# Shaping a nanobody against a CARDB domain-containing protein

The target was a CARDB domain-containing protein from Paenibacillus, possibly just one domain of it, and the binder was a nanobody (VHH).

Target sequence: MSIFRLDAVEYGRIDARYIQSVDLTITNTGGEAFDVLIHGYYPHGVYYVGLVHAAAGATVTVPDITNQNLTFSLLLVTNINYTYSTQITVHAKNQGQLVAVFSNSDFYAIE

Starting nanobody: DVQLVESGGGLVQPGGSLRLSCAASGFTSSILFMGWFRQAPGKEREFIGAISWSGGTPIYAVSEWGRFTISRDNSKNTLYLQMNSLRPEDTAVYYCAARVNNVVIFLNDWDYWGQGTLVTVSS

Backbone model:
Amino acid sequence: MSIFRLDAVEYGRIDARYIQSVDLTITNTGGEAFDVLIHGYYPHGVYYVGLVHAAAGATVTVPDITNQNLTFSLLLVTNINYTYSTQITVHAKNQGQLVAVFSNSDFYAIE
Amino acid sequence: DVQLVESGGGLVQPGGSLRLSCAASGFTSSILFMGWFRQAPGKEREFIGAISWSGGTPIYAVSEWGRFTISRDNSKNTLYLQMNSLRPEDTAVYYCAARVNNVVIFLNDWDYWGQGTLVTVSS
């Protein structure tokens, strides 16, 4: 499997104080379908769990994962043993306005 | 309509093993995911894992690594949960669920549910 983690903390590189919600987009650029188990964590526990199926070449969007301007982490777990075909885009929003766009380079990834 | 029927629950000693089955019937060609959940008394329903019905490797909740294995038999439209090294904390009602969409936004957003099968782990 592969794992992708994005952390947002107060006053961090990714500053949670300005992130009310995120739209998560996953694009499968490869030839093998995979699934992604999506977790949203606060320091005290899981606040979101989702599951998507990404067919080969597909793009799947999970809108409005609410983070409430609190410190959070996104953890994405796949059922494939590599990271190169998993393209991730995160649109961070505050009060309905786009405030940041994150991509794979903003995630810590483990094969 | 899809109907799901779980079976294989029962009383088992700690350290034991149990295999649960979930037979799917009806309009099963619409199914894209099948998954297992459990609910212990007084607790929220917990996701165990799922498999895409087109095939592939199962995906598991992080907390369930190493003891449980999900598999399927397409010829019987049946999902399995093999549970090993069972602990008293695994005592729960186990539910099978099916999803007819390639996106599950929340774990409660599954389209069809079985009635559940009770697993009791007790010495």
């Amino acid at each position: 499997m592969s794992i992708f983690r994005l952390d947002a903390v107060e006053y961090g590189r990714i500053d949670a104080r300005y992130i009310q919600s995120v739209d998560l987009t996953i694009t499968n650029t490869g030839g093998e379908a995979f699934d992604v188990l999506i977790h949203g964590y606060y320091p005290h526990g899981v606040y979101y769990v989702g599951l998507v199926h990404a067919a080969a070449g597909a793009t799947v969007t999970v809108p409005d994962i609410t983070n409430q301007n609190l410190t959070f982490s996104l953890l994405l777990v796949t059922n494939i043993n590599y990271t190169y075909s998993t393209q991730i885009t995160v649109h961070a929003k505050n009060q309905g306005q786009l405030v940041a766009v994150f991509s794979n380079s903003d995630f810590y990834a483990i094969e | 309509d899809v109907q799901l029927v779980e079976s294989g629950g029962g009383l088992v000693q700690p350290g034991g093993s149990l295999r649960l089955s979930c037979a799917a019937s009806g309009f099963t060609s619409s199914i894209l995911f099948m998954g297992w959940f459990r609910q212990a008394p007084g607790k929220e329903r917990e996701f165990i894992g799922a498999i895409s019905w087109s095939g592939g490797t199962p995906i598991y909740a992080v907390s369930e690594w190493g003891r449980f294995t999900i598999s399927r038999d397409n010829s019987k439209n049946t999902l399995y949960l093999q549970m090993n090294s069972l602990r008293p904390e695994d005592t729960a009602v186990y539910y099978c669920a099916a999803r007819v969409n390639n996106v599950v936004i929340f774990l409660n957003d599954w389209d069809y549910w079985g009635q559940g099968t009770l697993v009791t782990v007790s010495s």

The site lay mostly on the target's beta strands, where hydrophobic Leu37, Val49, Leu51 and Val77 were accompanied by Asp35, Tyr48 and His53. The nanobody met it with all three binding loops (CDR1, CDR2 and CDR3) and part of its framework. Numbering ran sequentially along each chain, not by an antibody scheme.

All structures and binding effects were computed, not measured. Each mutant was built on the current lead, the best design up to that point, and compared with it.

## Mutant 1

The binder's replacements were serine 54 to asparagine and asparagine 102 to threonine: predicted binding held about level. In CDR2, residue 54 only grazed target His53 with either side chain. In CDR3, Asn102 had brushed target Val52, His53 and Val60, whereas threonine made no lasting contact. Such light contacts apparently mattered little here, and the starting design remained the lead.

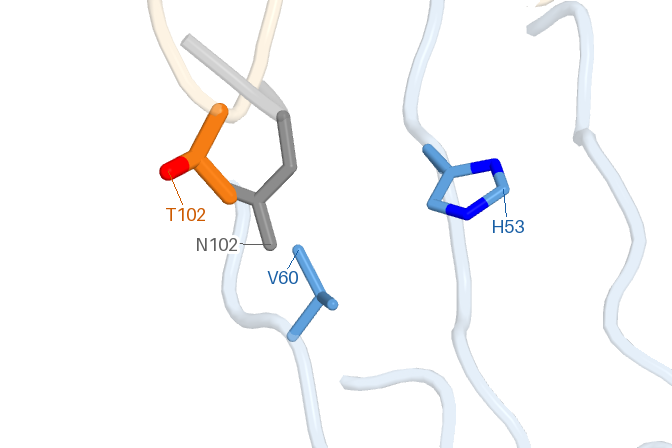
Asparagine 102 to threonine, with the old side chain gray, the new one orange, and target His53 and Val60 blue. Only one of the repeated predictions is pictured each time, with dashes for its possible hydrogen bonds; the text counts only contacts that most of the models share.

## Mutant 2

With isoleucine 59 to glutamine and isoleucine 105 to tyrosine, the nanobody's predicted affinity decreased sharply. Ile59 in CDR2 had nestled among target Asp35, Val36, Leu37, Thr78 and Asn79, while Ile105 in CDR3 only skimmed target residues 48 to 50. The mutant could not be placed reliably. A polar amide plausibly suited the partly hydrophobic hollow around residue 59 poorly, though the tyrosine may have contributed.

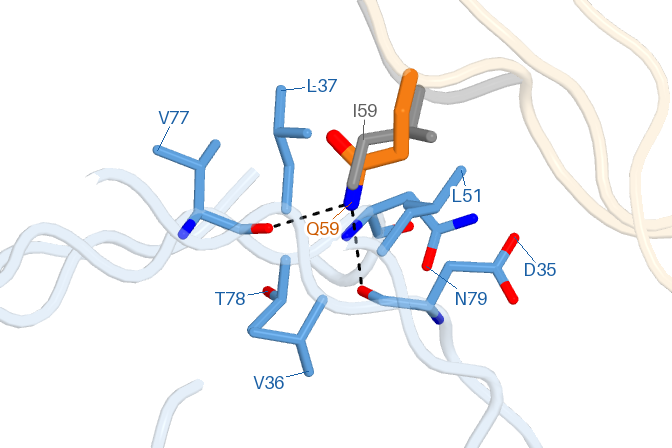
Isoleucine 59 to glutamine, with target residues including Asp35, Val36, Leu37 and Thr78.

## Mutant 3

For the binder carrying isoleucine 59 to phenylalanine and valine 104 to serine, computed affinity fell far below the current lead's. Val104 in CDR3 had touched target Leu51 only lightly, and no trustworthy complex emerged for the mutant. Phenylalanine kept position 59 hydrophobic but made it larger and flatter, so shape may have mattered as well as polarity.

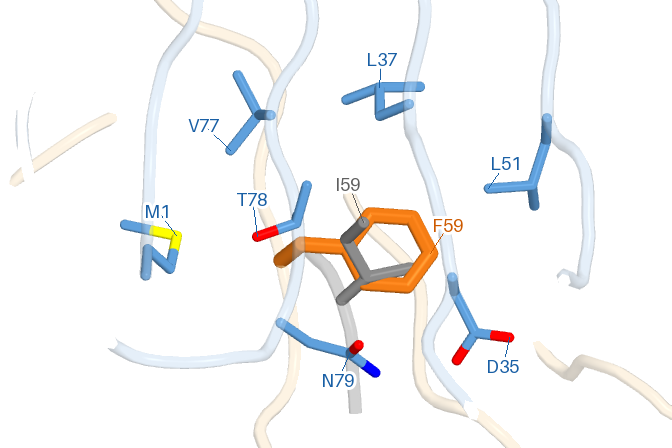
Isoleucine 59 to phenylalanine, with target residues including Met1, Asp35, Leu37 and Val77.

## Mutant 4

Against the current lead, proline 58 to leucine and phenylalanine 106 to valine were predicted to make a much poorer binder. Pro58 in CDR2 had grazed target Asn79, and Phe106 in CDR3 had rested against target Tyr48. The new contacts were uncertain. Removing proline could have loosened the backbone beside binder Ile59, while valine offered less surface than the aromatic ring.

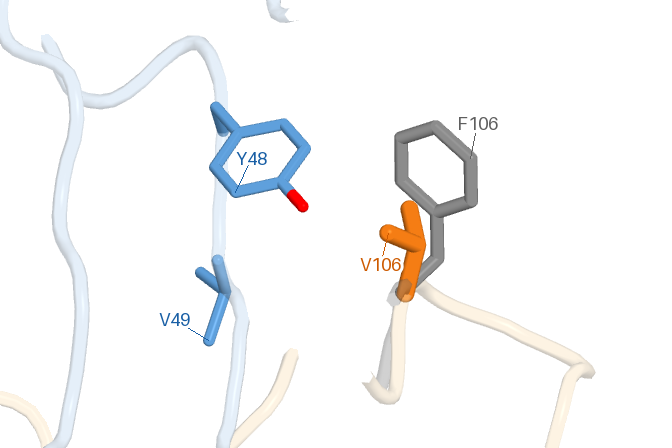
Phenylalanine 106 to valine, beside target Tyr48 and Val49.

## Mutant 5

Under phenylalanine 33 to tyrosine and leucine 107 to tryptophan, the nanobody's modelled binding was worse. Phe33 in CDR1 had lain against target Asp35, Leu51, Val52 and His53, and Leu107 in CDR3 against target Val49. Both replacements added bulk at existing contacts, which suggested crowding, but there was no dependable structure to confirm it.

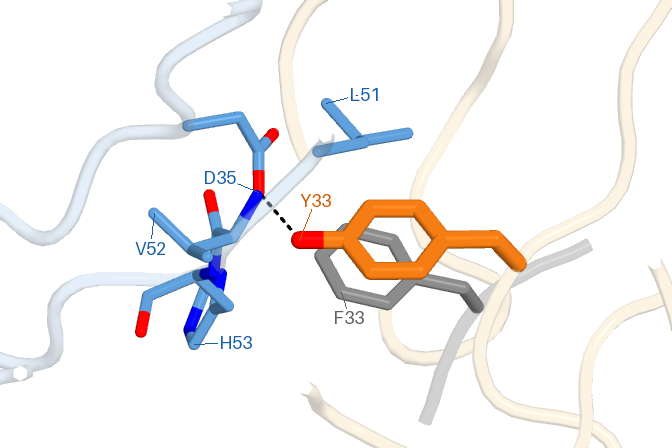
Phenylalanine 33 to tyrosine, with target Asp35, Leu51, Val52 and His53.

## Mutant 6

Next came serine 52 to asparagine and isoleucine 105 to serine in the binder: predicted binding improved. Ser52 in CDR2 had scarcely reached target Asp35 and His53. Asparagine, longer and able to both donate and accept hydrogen bonds, bonded to each and leaned on the histidine. Ser105 stayed in faint contact with target Tyr48 and Val49. The new bonds offered a likely explanation, although neither replacement was tested alone. Both were carried forward.

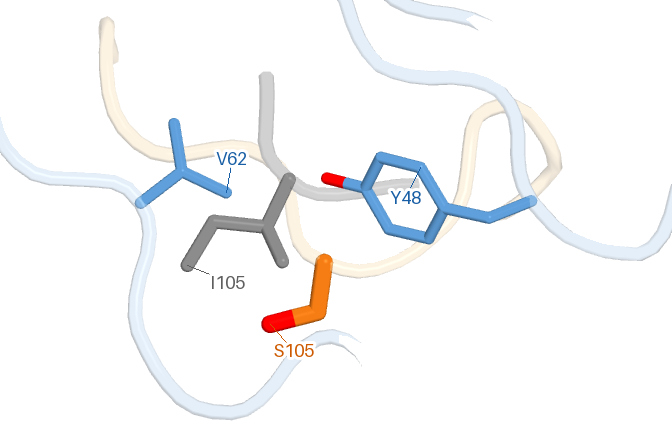
Isoleucine 105 to serine, with target Tyr48 and Val62.

## Mutant 7

With phenylalanine 106 to arginine and leucine 107 to isoleucine, the nanobody's predicted affinity increased. In the current lead, Phe106 merely brushed target Val49, and arginine did the same. Ile107 kept leucine's packing against that valine and added a hydrogen bond between their backbones. Isoleucine branches at its beta carbon and favors extended conformations, so it may have helped CDR3 lie along the target strand. This mutant became the lead.

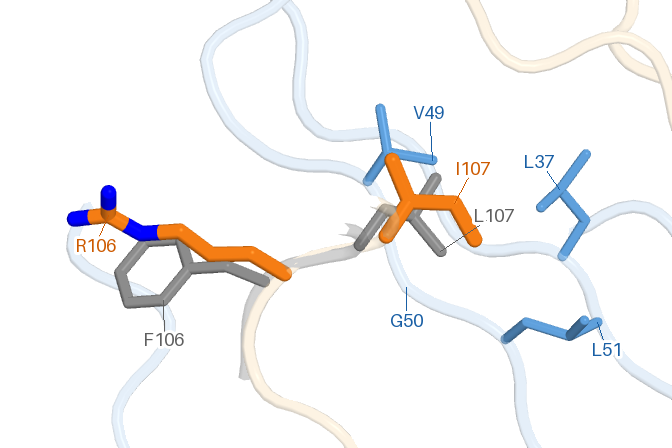
Leucine 107 to isoleucine and phenylalanine 106 to arginine, with target Leu37, Val49, Gly50 and Leu51.

## Mutant 8

For the binder with asparagine 102 to valine and arginine 106 to tyrosine, expected affinity fell. By this stage Asn102 lay against target His53 and hydrogen-bonded to its backbone. Valine, whose side chain cannot form such a bond, only skimmed target Leu51 and Val52, and binder Leu32 also lost its contact with His53. Tyr106 remained peripheral, near target Tyr48 and Val49, so the losses around the histidine seemed the likelier cause.

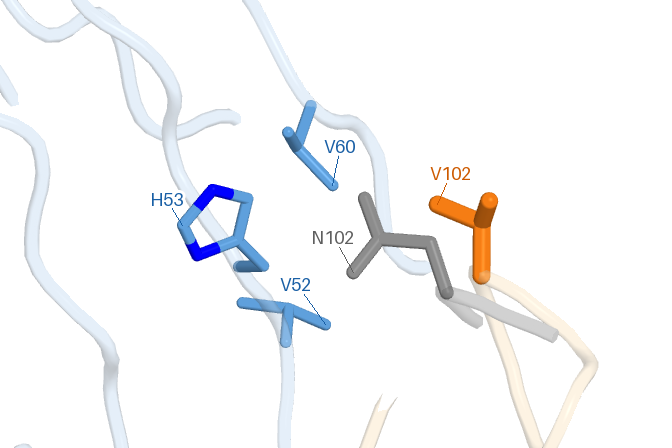
Asparagine 102 to valine, with target Val52, His53 and Val60.

## Mutant 9

Against the current lead, isoleucine 59 to tryptophan and arginine 99 to isoleucine were predicted to leave a far weaker binder. Arg99 in CDR3 had pressed against target Leu51 and hydrogen-bonded to its backbone, a bond that an isoleucine side chain cannot supply. Tryptophan was probably too large for the space by target Leu37. The mutant's placement was unreliable, and either change could have been responsible.

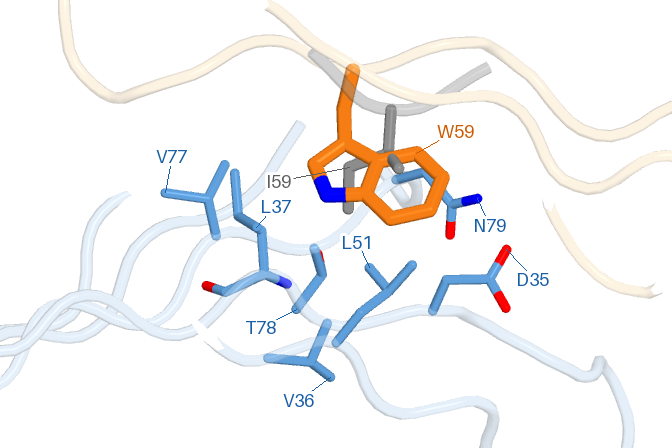
Isoleucine 59 to tryptophan, with target residues including Asp35, Val36, Leu37 and Thr78.

## Mutant 10

Under leucine 32 to histidine and phenylalanine 33 to asparagine, the nanobody's computed binding was much worse. Both CDR1 residues had rested on target His53, with Phe33 also covering target Asp35, Leu51 and Val52. No convincing bound arrangement was found. Two more polar side chains presumably could not replace that broad hydrophobic surface.

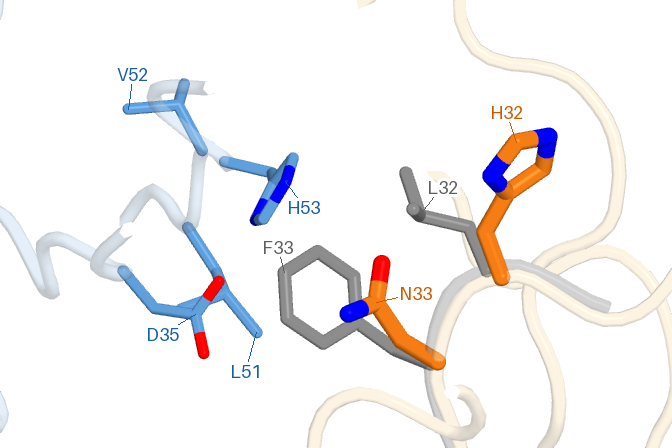
Phenylalanine 33 to asparagine and leucine 32 to histidine, overlaid on the earlier design's pose, with target Asp35, Leu51, Val52 and His53.

## Mutant 11

The binder's replacements here were asparagine 52 to leucine and asparagine 102 to tryptophan: predicted binding worsened greatly. Asn52 had hydrogen-bonded to target Asp35 and His53, and Asn102 to the backbone of that histidine. The new contacts could not be established, but leucine had no polar group to offer and tryptophan was far bulkier than the amide it replaced.

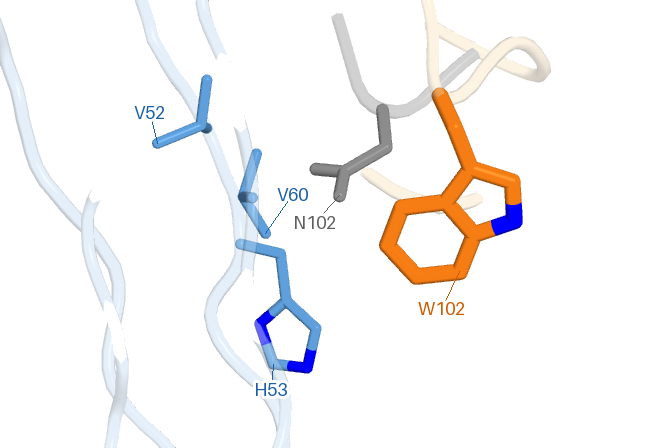
Asparagine 102 to tryptophan, overlaid on the earlier design's pose, with target Val52, His53 and Val60.

## Mutant 12

With phenylalanine 33 to leucine and asparagine 102 to isoleucine, the nanobody's modelled affinity decreased steeply. Both original residues had contacted target His53, and the mutant had no well-defined position on the target. Leucine preserved hydrophobicity without the flat ring, while isoleucine, like valine earlier, put a branched nonpolar group at 102. Either might have disturbed the fit around the histidine.

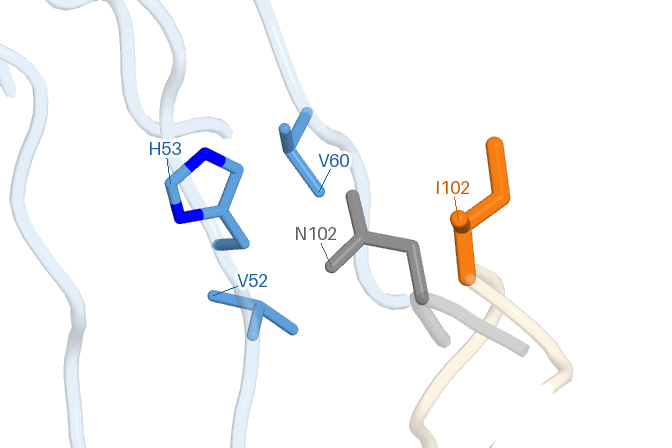
Asparagine 102 to isoleucine, overlaid on the earlier design's pose, with target Val52, His53 and Val60.

## Mutant 13

For the binder with valine 100 to leucine and asparagine 102 to glycine, predicted affinity rose. Residue 100 in CDR3 had no persistent target contact before or after. Gly102 gave up side-chain packing but bonded to target His53 backbone to backbone. Binder Val104 gained both packing and a backbone hydrogen bond with target Leu51, while binder Arg99 lost its bond there. Framework Trp65 also settled against target Val77.

Glycine's conformational freedom may have let CDR3 pair more closely with the target strand, though an indirect effect of Leu100 remained possible. Both replacements entered the lead.

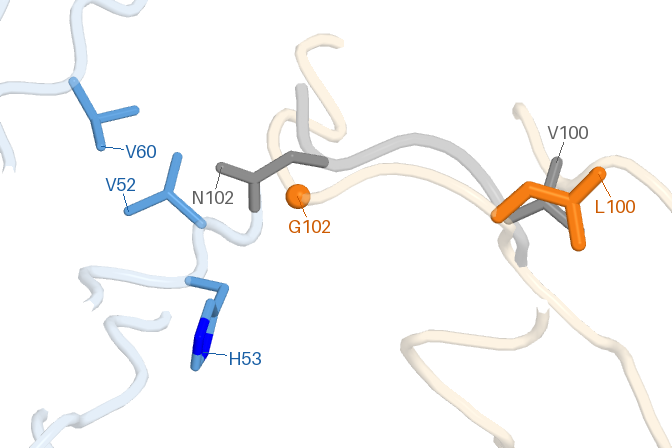
Asparagine 102 to glycine and valine 100 to leucine, with target Val52, His53 and Val60.

## Mutant 14

Against the current lead, phenylalanine 33 to asparagine and isoleucine 59 to asparagine were predicted to give a much poorer binder. Phe33 had covered target Asp35 and residues 51 to 53, and Ile59 target residues 35 to 37 and Thr78. No reliable complex was obtained, consistent with two hydrophobic anchors having been exchanged for small polar groups.

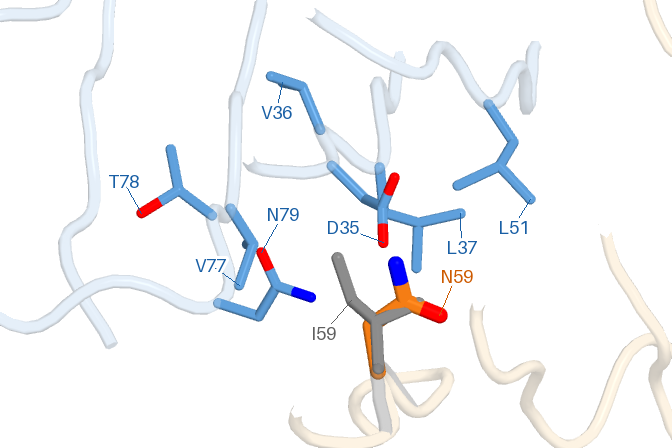
Isoleucine 59 to asparagine, overlaid on the earlier design's pose, with target residues including Asp35, Val36, Leu37 and Thr78.

## Mutant 15

Under serine 105 to glycine and isoleucine 107 to valine, the nanobody's expected binding was far worse. The backbone of Ser105 had hydrogen-bonded to target Tyr48, but glycine kept no stable contact. Val107 lost isoleucine's packing and backbone bond with target Val49 and only grazed Leu51. Binder Leu32 and Gly102 lost their interactions with target His53, as did Trp65 with target Val77. Added flexibility and a shorter side chain may together have unseated the loop.

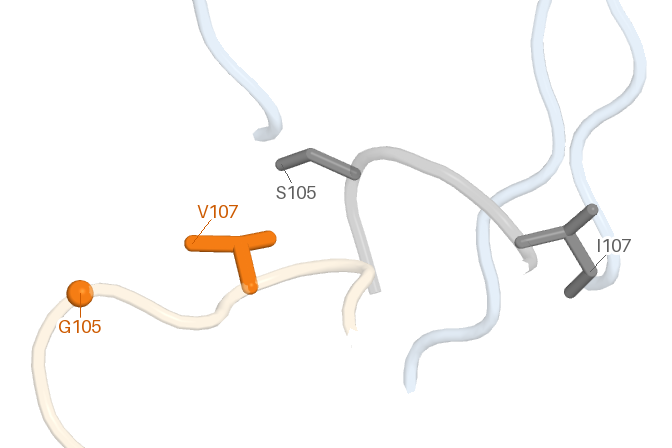
Isoleucine 107 to valine and serine 105 to glycine, with the old binder overlaid on the new pose and no target residue near enough to draw.

## Mutant 16

This mutant carried alanine 50 to glycine and isoleucine 59 to threonine in CDR2: predicted binding worsened markedly. Ala50 had made only glancing contact with target Leu51, and the new interface was unresolved. Threonine kept isoleucine's branching but was smaller and more polar, probably a poor match for target Leu37. Glycine could also have made the nanobody less rigid.

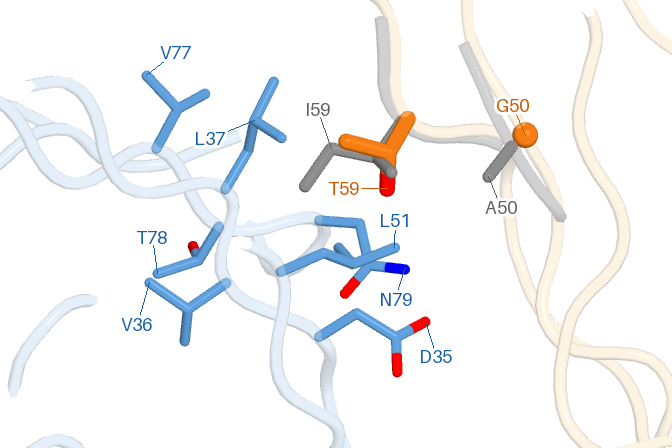
Isoleucine 59 to threonine and alanine 50 to glycine, overlaid on the earlier design's pose, with target residues including Asp35, Leu37, Leu51 and Thr78.

## Mutant 17

With valine 104 to glutamate and isoleucine 107 to valine, the nanobody's computed affinity decreased. Glu104 lost valine's packing and backbone bond with target Leu51. Val107 moved from target Val49 to bond with the Leu51 backbone instead, resting against target Val52 and Val62.

Binder Phe47, Ile59 and Arg99 gained interactions with target Val49, Val77 and Leu51, respectively, while Leu32 and Gly102 lost theirs with target His53, and Trp65 with target Val77. CDR3 appeared to have slipped along the strand, perhaps because a charged group suited the leucine surface poorly.

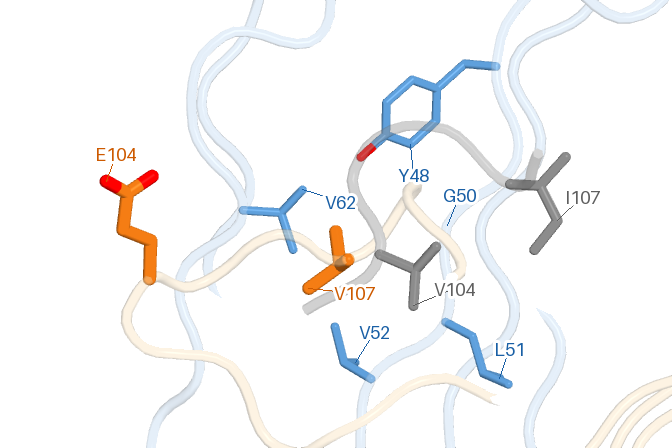
Isoleucine 107 to valine and valine 104 to glutamate, with the old binder overlaid on the new pose beside target Tyr48, Gly50, Leu51, Val52 and Val62.

## The final design and the target's preferences

Mutant 13 was the best design overall, predicted to bind far better than the start through a confidently modelled interface. It carried the replacements of mutants 6, 7 and 13: Asn52, Leu100, Gly102, Ser105, Arg106 and Ile107.

Final nanobody: DVQLVESGGGLVQPGGSLRLSCAASGFTSSILFMGWFRQAPGKEREFIGAINWSGGTPIYAVSEWGRFTISRDNSKNTLYLQMNSLRPEDTAVYYCAARLNGVVSRINDWDYWGQGTLVTVSS

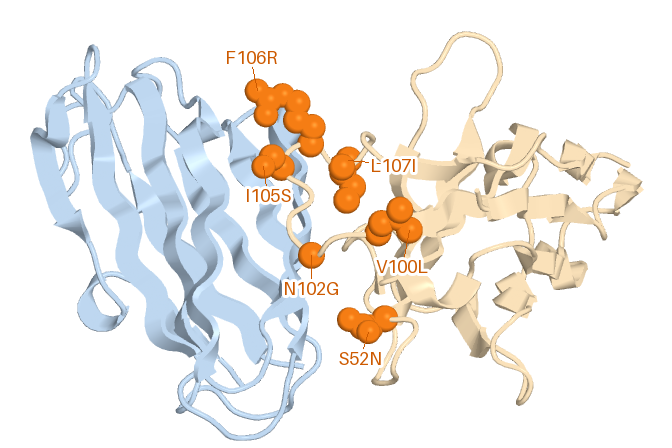
The whole final complex, with the target pale blue, the binder pale orange and side chains that differ from the start as orange spheres.

The predictions favored a hydrophobic center on the binder, with aromatic Phe33 over target residues 51 to 53 and branched, aliphatic Ile59 beside target Leu37. Binder Leu32, Phe47, Trp65 and Trp110 extended this packing. They also favored a polar amide at binder position 52 to reach target Asp35 and His53, while the Thr57 backbone bonded to target Asn79.

In CDR3, they favored backbone pairing with the target strand: Gly102 with target His53, Val104 with Leu51, Ser105 with Tyr48 and Ile107 with Val49. That arrangement went with small residues at 102 and 105 and branched hydrophobic ones at 104 and 107.

The predictions disfavored every mutant that replaced Phe33 or Ile59, along with those placing valine, isoleucine or tryptophan at 102, serine or glutamate at 104, glycine or tyrosine at 105, or valine or tryptophan at 107. Because replacements always came in pairs, each preference for a single position remained an inference.